Interface chemistry of an antibody Fv modelled against a LuxR-type protein

The surface covered by the antibody consisted of several helices and a short loop on an HTH LuxR-type domain-containing protein from unclassified Chloroflexota. All structures and binding outcomes described here were computed, and none was measured experimentally.

Target sequence: MSIWHTFQKFFRPETTPVSQRSFALEGDLLVSLEQLARYRGSTPRKVAADLLERELQLVEVERETWEKWQSLTEREQQVAALICLQYRTHQIATRLQIAPETVRSHVHNILHKMDLPNRIALRQLLTGWDFSSWA

Starting antibody: VH: QVQLVQSGAEVKKPGASVKVSCKASGYTFLVRSIHWVRQAPGQRLEWMGDILPAINYTGYNQKFKGRVTITRDTSASTAYMELSSLRSEDTAVYYCARHKNRSLDSWGQGTLVTVSS VL: DIVMTQSPLSLPVTPGEPASISCRSRQSLQNDDGLIGLAWYLQKPGQSPQLLIYKASERASGVPDRFSGSGSGTDFTLKISRVEAEDVGVYYCFQSFDQPYTFGGGTKLEIK

Structure prediction before any mutation:
Amino acid sequence: MSIWHTFQKFFRPETTPVSQRSFALEGDLLVSLEQLARYRGSTPRKVAADLLERELQLVEVERETWEKWQSLTEREQQVAALICLQYRTHQIATRLQIAPETVRSHVHNILHKMDLPNRIALRQLLTGWDFSSWA
Amino acid sequence: QVQLVQSGAEVKKPGASVKVSCKASGYTFLVRSIHWVRQAPGQRLEWMGDILPAINYTGYNQKFKGRVTITRDTSASTAYMELSSLRSEDTAVYYCARHKNRSLDSWGQGTLVTVSS
Amino acid sequence: DIVMTQSPLSLPVTPGEPASISCRSRQSLQNDDGLIGLAWYLQKPGQSPQLLIYKASERASGVPDRFSGSGSGTDFTLKISRVEAEDVGVYYCFQSFDQPYTFGGGTKLEIK
């Protein structure tokens, strides 16, 4: 599932004010953070905060993308999957037994619902998704 | 609360470049596109382009092709718009705005760029 | 580019009276699922634009219910049921259906 769920299971804040909480890090993770901080000319605290902020943002991107995917119709999901497998319009039309103009209409609907400008952006957003079973 | 805070006003000579920043807060920066819109004195609003920060994907209004570059710094939650080869008709207020629900729901305060010889 | 035409260009209104602003696009702003890429903005003097309506008829958060949007296809309308002094400014329609995204020419609402 998402890394967000994993983070919630492993991080247990100690008793501190709601706006500020701390976590203890030790072992190989702490050593790695110290080494990275030296490389960047920073502190382990700042490096850890930056890494966590980036990961939390990526979790939110994945959550939003999943919600938009769920707003697609079954046929739109089929078309989107085949786009991500790099099928061209005519190949999609043949595979799904529909007219090429119908494929183009589905593509427009997919891009509208997913707030994306074109097929290239769609493929990039879904790069980590596994559509191989739809091949 | 969502805020987009832009860099300050600029005065430039023809032929120079300008780079305007837009720092986002109050939401997850990577999730939403940032759009750039300008407004010349007495004119309508004009869309220049956008960036989806999560995948660093940009789109541009072809009117500005070759002169506009939109970038972002994810660690600073900041988008940038750079306009090169400035002309006097580029004098305008430049806005950044967040995309949500097929609309631009939150706008920066605007950055006046004046191009004069 | 999808041309967006607003009317009227200037709209003087007596306080408390209704107002209506029209926006017409040269191409449909609606897909075959009925999803509409049309929004309305108000730009008050000296301020950034602010979102009033998105998807043709959905009020943005914090927008008073005297504002409503309607329309489909190529013809869209913004209505203000009772105009207040704070409503003065320039109103713009905006299409987010196809890039490049485009704005209407604006309608200046004034109190007479």

Numbering ran sequentially along each chain. Antibody residues are labelled heavy or light, and unlabelled residues belong to the target. Initially, the first heavy-chain loop lay along the helix from Gln57 to Glu64, the second reached Pro117 to Leu125, and the third met His112 and Asp115, while the light chain covered Ser105 to Lys113. Each variant was built on and compared with the template, the best design up to that point.

The first variant changed heavy isoleucine 55, which rested against Ala121, Gln124 and Leu125, to valine. With this mutation, binding was predicted to weaken, and the template was kept. The variant could not be placed reliably, but the shorter side chain may have filled this largely nonpolar patch less well.

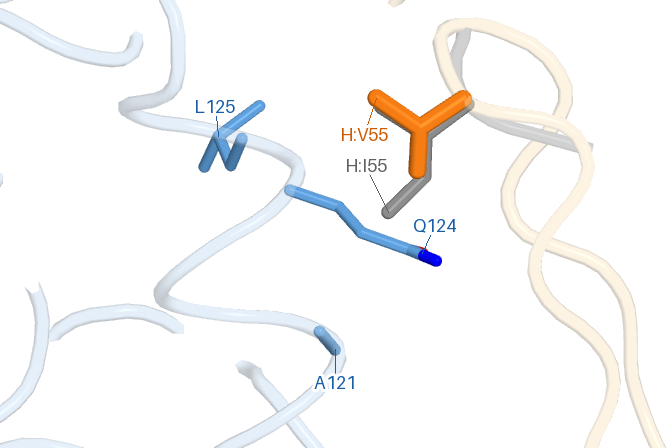
Heavy isoleucine 55 (gray) to valine (orange), with target Ala121, Gln124 and Leu125 (blue). Each close-up shows one of several predicted models, with close polar atoms joined by dashes; only those that persist from model to model count as bonds in the text.

Heavy serine 33 to alanine was paired with light leucine 35 to asparagine. The serine had no persistent contact, whereas the leucine lay against His112. The predicted result was an improvement, and this variant became the template. Heavy Ala33 also lacked a partner and light Asn35 only grazed His112 and Lys113, but heavy Leu52 now met Pro117, heavy Ser75 met Asp50, and light Asn31 met His108. The interface may have settled differently, although neither mutation could be credited alone.

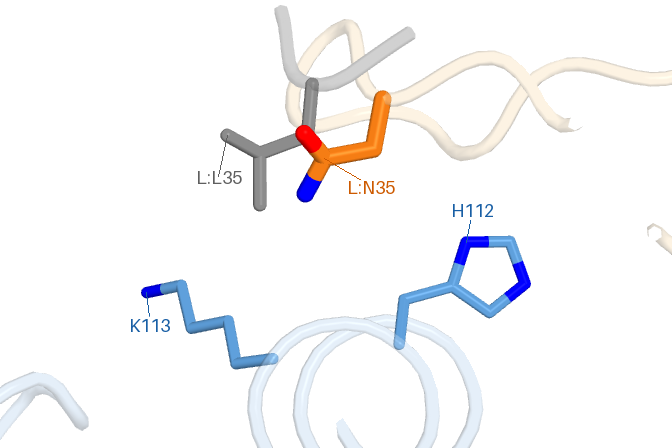
Light leucine 35 to asparagine, beside His112 and Lys113.

Heavy leucine 52, lying against Pro117, was next changed to asparagine. In a word, the prediction was worse, and leucine stayed. The asparagine hydrogen-bonded to the Pro117 backbone and the antibody sat differently, suggesting that a polar bond was a poor substitute for nonpolar contact with the proline.

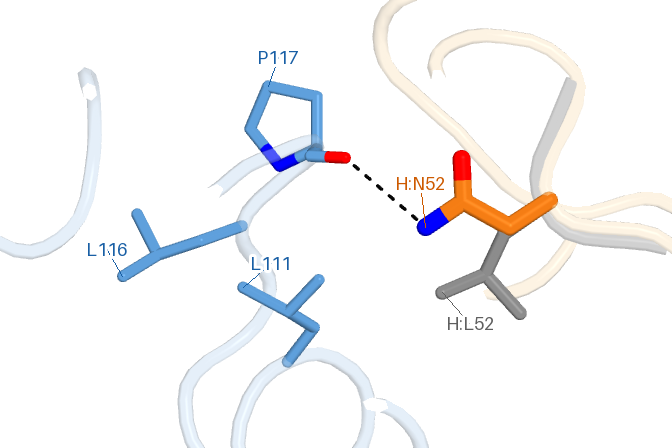
Heavy leucine 52 to asparagine near Leu111, Leu116 and Pro117, with the old binder superimposed on the new pose.

Light aspartate 32 to tryptophan was combined with light phenylalanine 97 to valine. The aspartate had hydrogen-bonded to Ser105 and Asn109, and the phenylalanine had leaned on His112. With both introduced, binding was expected to weaken greatly, and the pair was discarded. No dependable arrangement emerged; added bulk at the first site or the missing ring at the second could have been responsible.

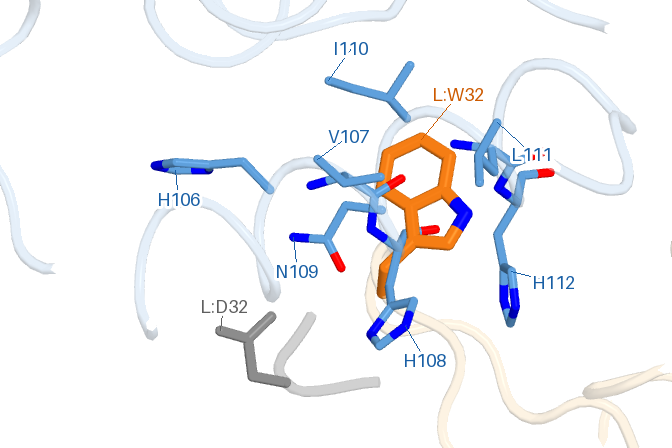
Light aspartate 32 to tryptophan, overlaid on the earlier pose beside His106 through His112.

Heavy phenylalanine 29, whose backbone hydrogen-bonded to Gln57, was changed to lysine. The computed outcome was a large setback, and the template stood. The variant's placement was uncertain. Because lysine could supply the same backbone bond, the ring probably mattered for supporting the loop's shape.

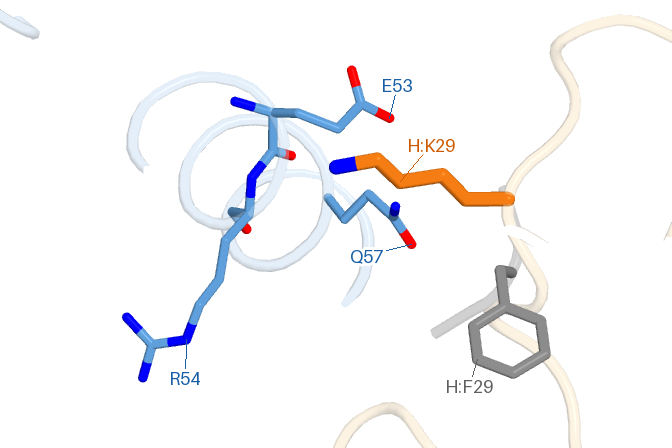
Heavy phenylalanine 29 to lysine, overlaid on the earlier pose near Glu53, Arg54 and Gln57.

Heavy asparagine 101 to glutamine lengthened a residue that only brushed Asp115. The prediction was, in short, neutral, and the mutation was not retained. Glutamine made equally marginal contact, so its extra reach apparently offered nothing.

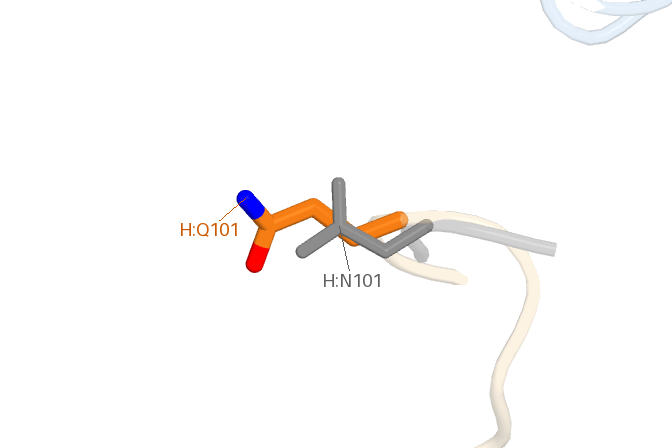
Heavy asparagine 101 to glutamine, with no target residue near enough to draw.

Heavy arginine 32 to asparagine came with heavy histidine 99 to phenylalanine. The arginine had formed a salt bridge with Glu64 while close to the similarly charged Lys68, and the histidine had rested on Asp115. Together the mutations were predicted to improve binding, and both entered the template. Heavy Asn32 had no lasting contact, and heavy Phe99 remained against Asp115. The backbones of heavy Asn101 and heavy Arg102 gained hydrogen bonds to Asp115, although heavy Ile55 lost Leu125, and bonds from light Asn31 to His112 and light Asp32 to Asn109 disappeared. Closer seating around Asp115 or relief of repulsion might have explained the gain, but the mutations were not separated.

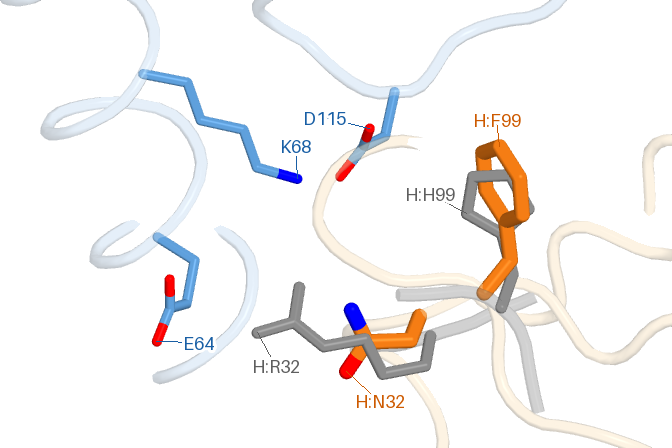
Heavy histidine 99 to phenylalanine and heavy arginine 32 to asparagine, with Glu64, Lys68 and Asp115.

Light aspartate 32, still hydrogen-bonded to Ser105, was then changed to methionine. One word described the prediction: better. The mutation was carried forward. Methionine only skimmed Thr102 and Ser105, while heavy Ile55 regained Leu125. The local contacts did not explain the gain, though removing a charge beside light Asp33 may have helped.

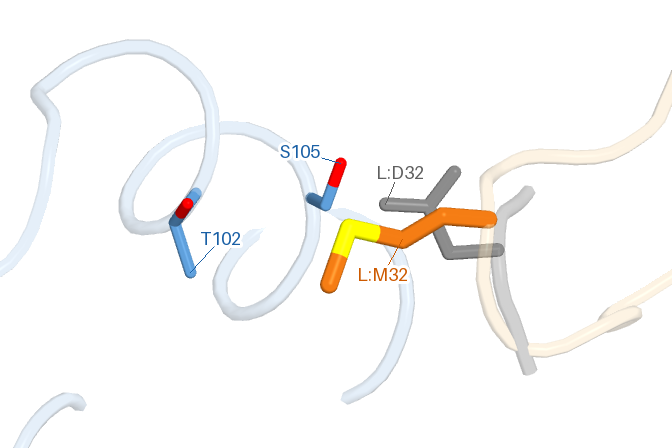
Light aspartate 32 to methionine, beside Thr102 and Ser105.

Light asparagine 35, in faint contact with Asn109 and His112, was returned to leucine. With this reversal, modelled binding stayed about the same, so asparagine remained. Leucine lay against His112 and Lys113 without evident benefit. This hinted that heavy Ala33 had contributed to the earlier gain, although the template had since changed.

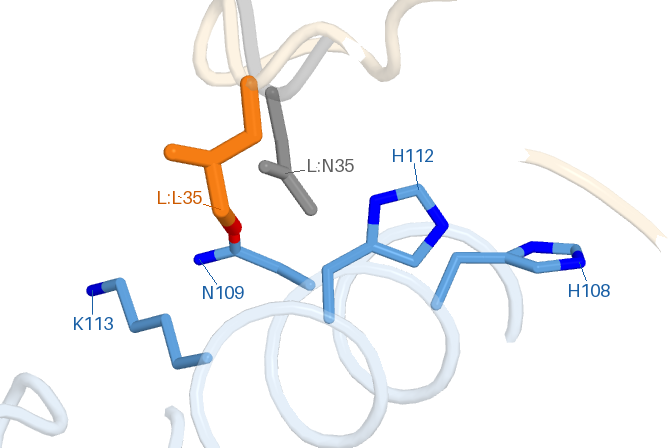
Light asparagine 35 to leucine, with His108, Asn109, His112 and Lys113.

Heavy lysine 100 to arginine was combined with heavy asparagine 101 to glutamine. The lysine had grazed Asp115, to which the asparagine's backbone was bonded. The predicted result was a neutral change, and neither was adopted. Both contacts persisted, as was reasonable for conservative substitutions where the main chain supplied the bond.

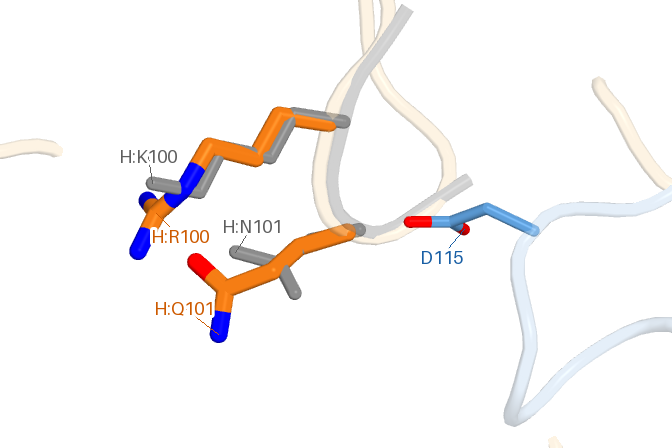
Heavy asparagine 101 to glutamine and heavy lysine 100 to arginine, beside Asp115.

Heavy lysine 100, at the fringe of Asp115, was also changed to arginine alone. Put briefly, the prediction was neutral, leaving the template unchanged. Arginine remained peripheral, and the bond from heavy Phe29 to Gln57 was lost without apparent cost.

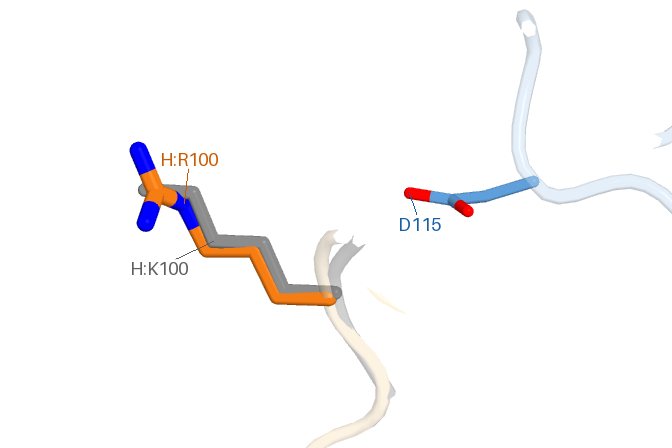
Heavy lysine 100 to arginine, beside Asp115.

Heavy tyrosine 57 to aspartate accompanied light asparagine 35 to arginine. The tyrosine had covered Pro117, Asn118, Ile120, Ala121 and Gln124 and hydrogen-bonded to Asn118; the asparagine had scarcely reached Asn109 and His112. With these mutations, predicted binding weakened sharply, and both were dropped. No reliable complex was obtained. Replacing a broad ring with a small charged group on a partly nonpolar surface was a plausible cause, although the arginine could have contributed.

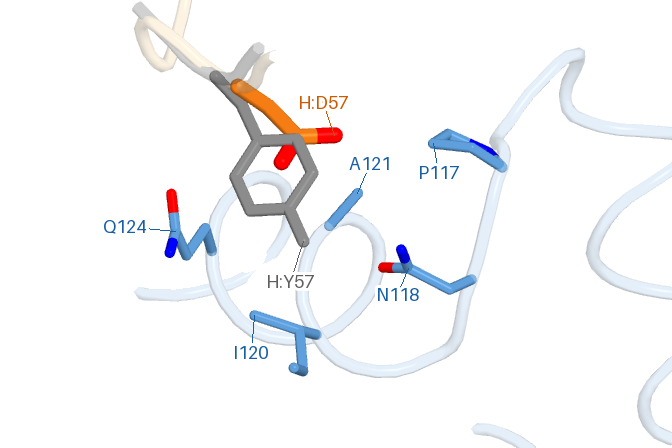
Heavy tyrosine 57 to aspartate, overlaid on the earlier pose with Pro117, Asn118, Ile120, Ala121 and Gln124.

Light serine 96 to proline and light aspartate 98 to glutamate altered residues that brushed His112 and His108, respectively. In summary, the computed change was neutral, and the template was retained. Neither replacement held a contact, suggesting that these side chains contributed little.

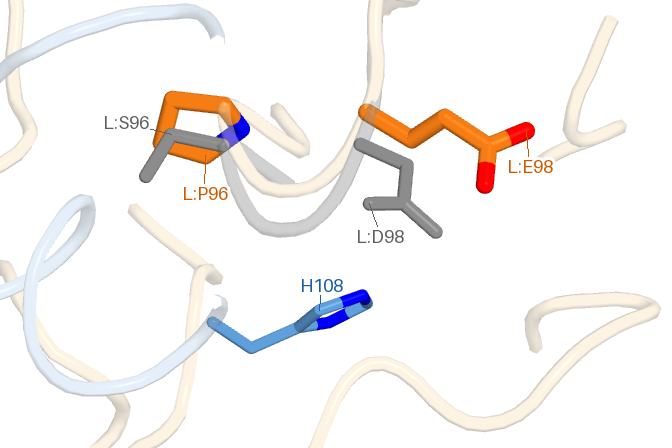
Light aspartate 98 to glutamate and light serine 96 to proline, near His108.

Heavy tyrosine 57, spread across the patch from Pro117 to Gln124, was changed to leucine, and light asparagine 35, bordering Asn109 and His112, to glutamine. The prediction was, in a word, worse, and neither was kept. Heavy Leu57 reached only Ala121, and light Gln35 met Lys113. Heavy Ile55 lost Leu125, while light Asp33 lost its bond to Asn109 and its proximity to Glu76. Reduced coverage without the ring was a likely cause, though not an isolated one.

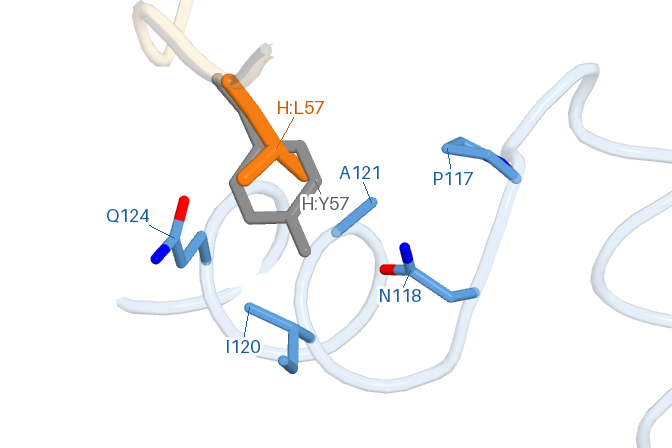
Heavy tyrosine 57 to leucine, with Pro117, Asn118, Ile120, Ala121 and Gln124.

Heavy phenylalanine 99, seated against Asp115, was changed to glycine. With glycine introduced, binding was predicted to become much weaker, and phenylalanine was retained. The local contact vanished, as did hydrogen bonds from heavy Phe29 to Gln57 and from light Asn31 and light Asp33 to Asn109. Such scattered losses suggested that bulk here helped position both chains.

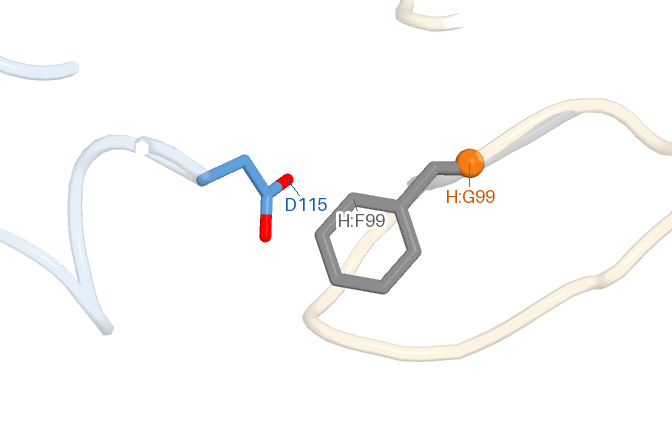
Heavy phenylalanine 99 to glycine, beside Asp115.

Light aspartate 33 to glycine altered a residue that touched and hydrogen-bonded to Asn109 but lay near the similarly charged Glu76. The predicted outcome was a major setback, and the mutation was rejected. The variant had no trustworthy placement. Losing the Asn109 bond, or loosening the loop, probably outweighed any relief of repulsion.

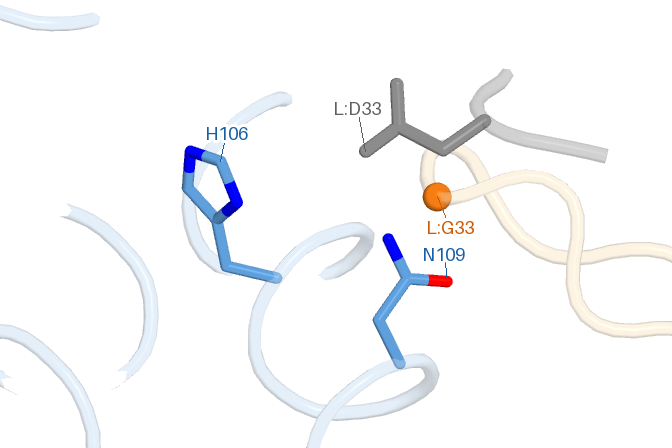
Light aspartate 33 to glycine, overlaid on the earlier pose near His106 and Asn109.

The best design therefore carried heavy arginine 32 to asparagine, heavy serine 33 to alanine, heavy histidine 99 to phenylalanine, light aspartate 32 to methionine and light leucine 35 to asparagine. It was predicted to bind far better than the starting antibody, with a confidently modelled interface.

Final antibody: VH: QVQLVQSGAEVKKPGASVKVSCKASGYTFLVNAIHWVRQAPGQRLEWMGDILPAINYTGYNQKFKGRVTITRDTSASTAYMELSSLRSEDTAVYYCARFKNRSLDSWGQGTLVTVSS VL: DIVMTQSPLSLPVTPGEPASISCRSRQSLQNMDGNIGLAWYLQKPGQSPQLLIYKASERASGVPDRFSGSGSGTDFTLKISRVEAEDVGVYYCFQSFDQPYTFGGGTKLEIK

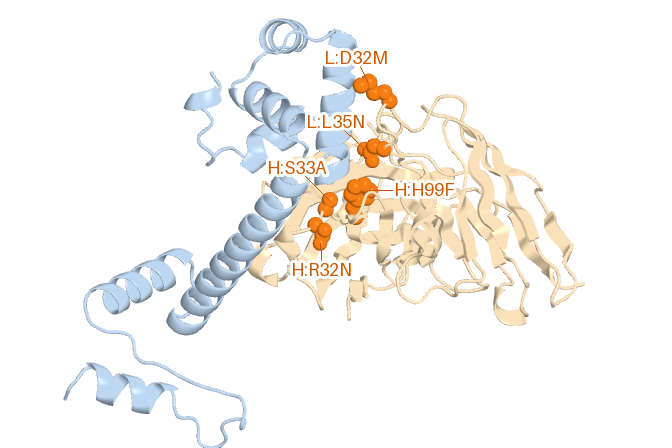
The final complex, with the target pale blue, the antibody pale orange and the changed side chains as orange spheres.

Overall, the predictions favored substantial nonpolar side chains over Pro117 to Leu125, namely heavy Leu52, heavy Ile55 and the hydrogen-bonding ring of heavy Tyr57. Around Asp115 they favored a ring at heavy position 99, alongside backbone bonds from heavy Asn101 and heavy Arg102. Heavy residues 28 to 31, including the aromatic heavy Phe29, held the Gln57 helix; polar light Asn31 and light Asp33 engaged Asn109; and light Phe97 covered His108 and His112. Methionine was preferred to aspartate at light position 32, and the Glu64 salt bridge appeared dispensable. Conservative changes at the periphery offered little. The predictions disfavored shrinking the nonpolar anchors, making them polar or charged, and placing glycine at heavy position 99 or light position 33.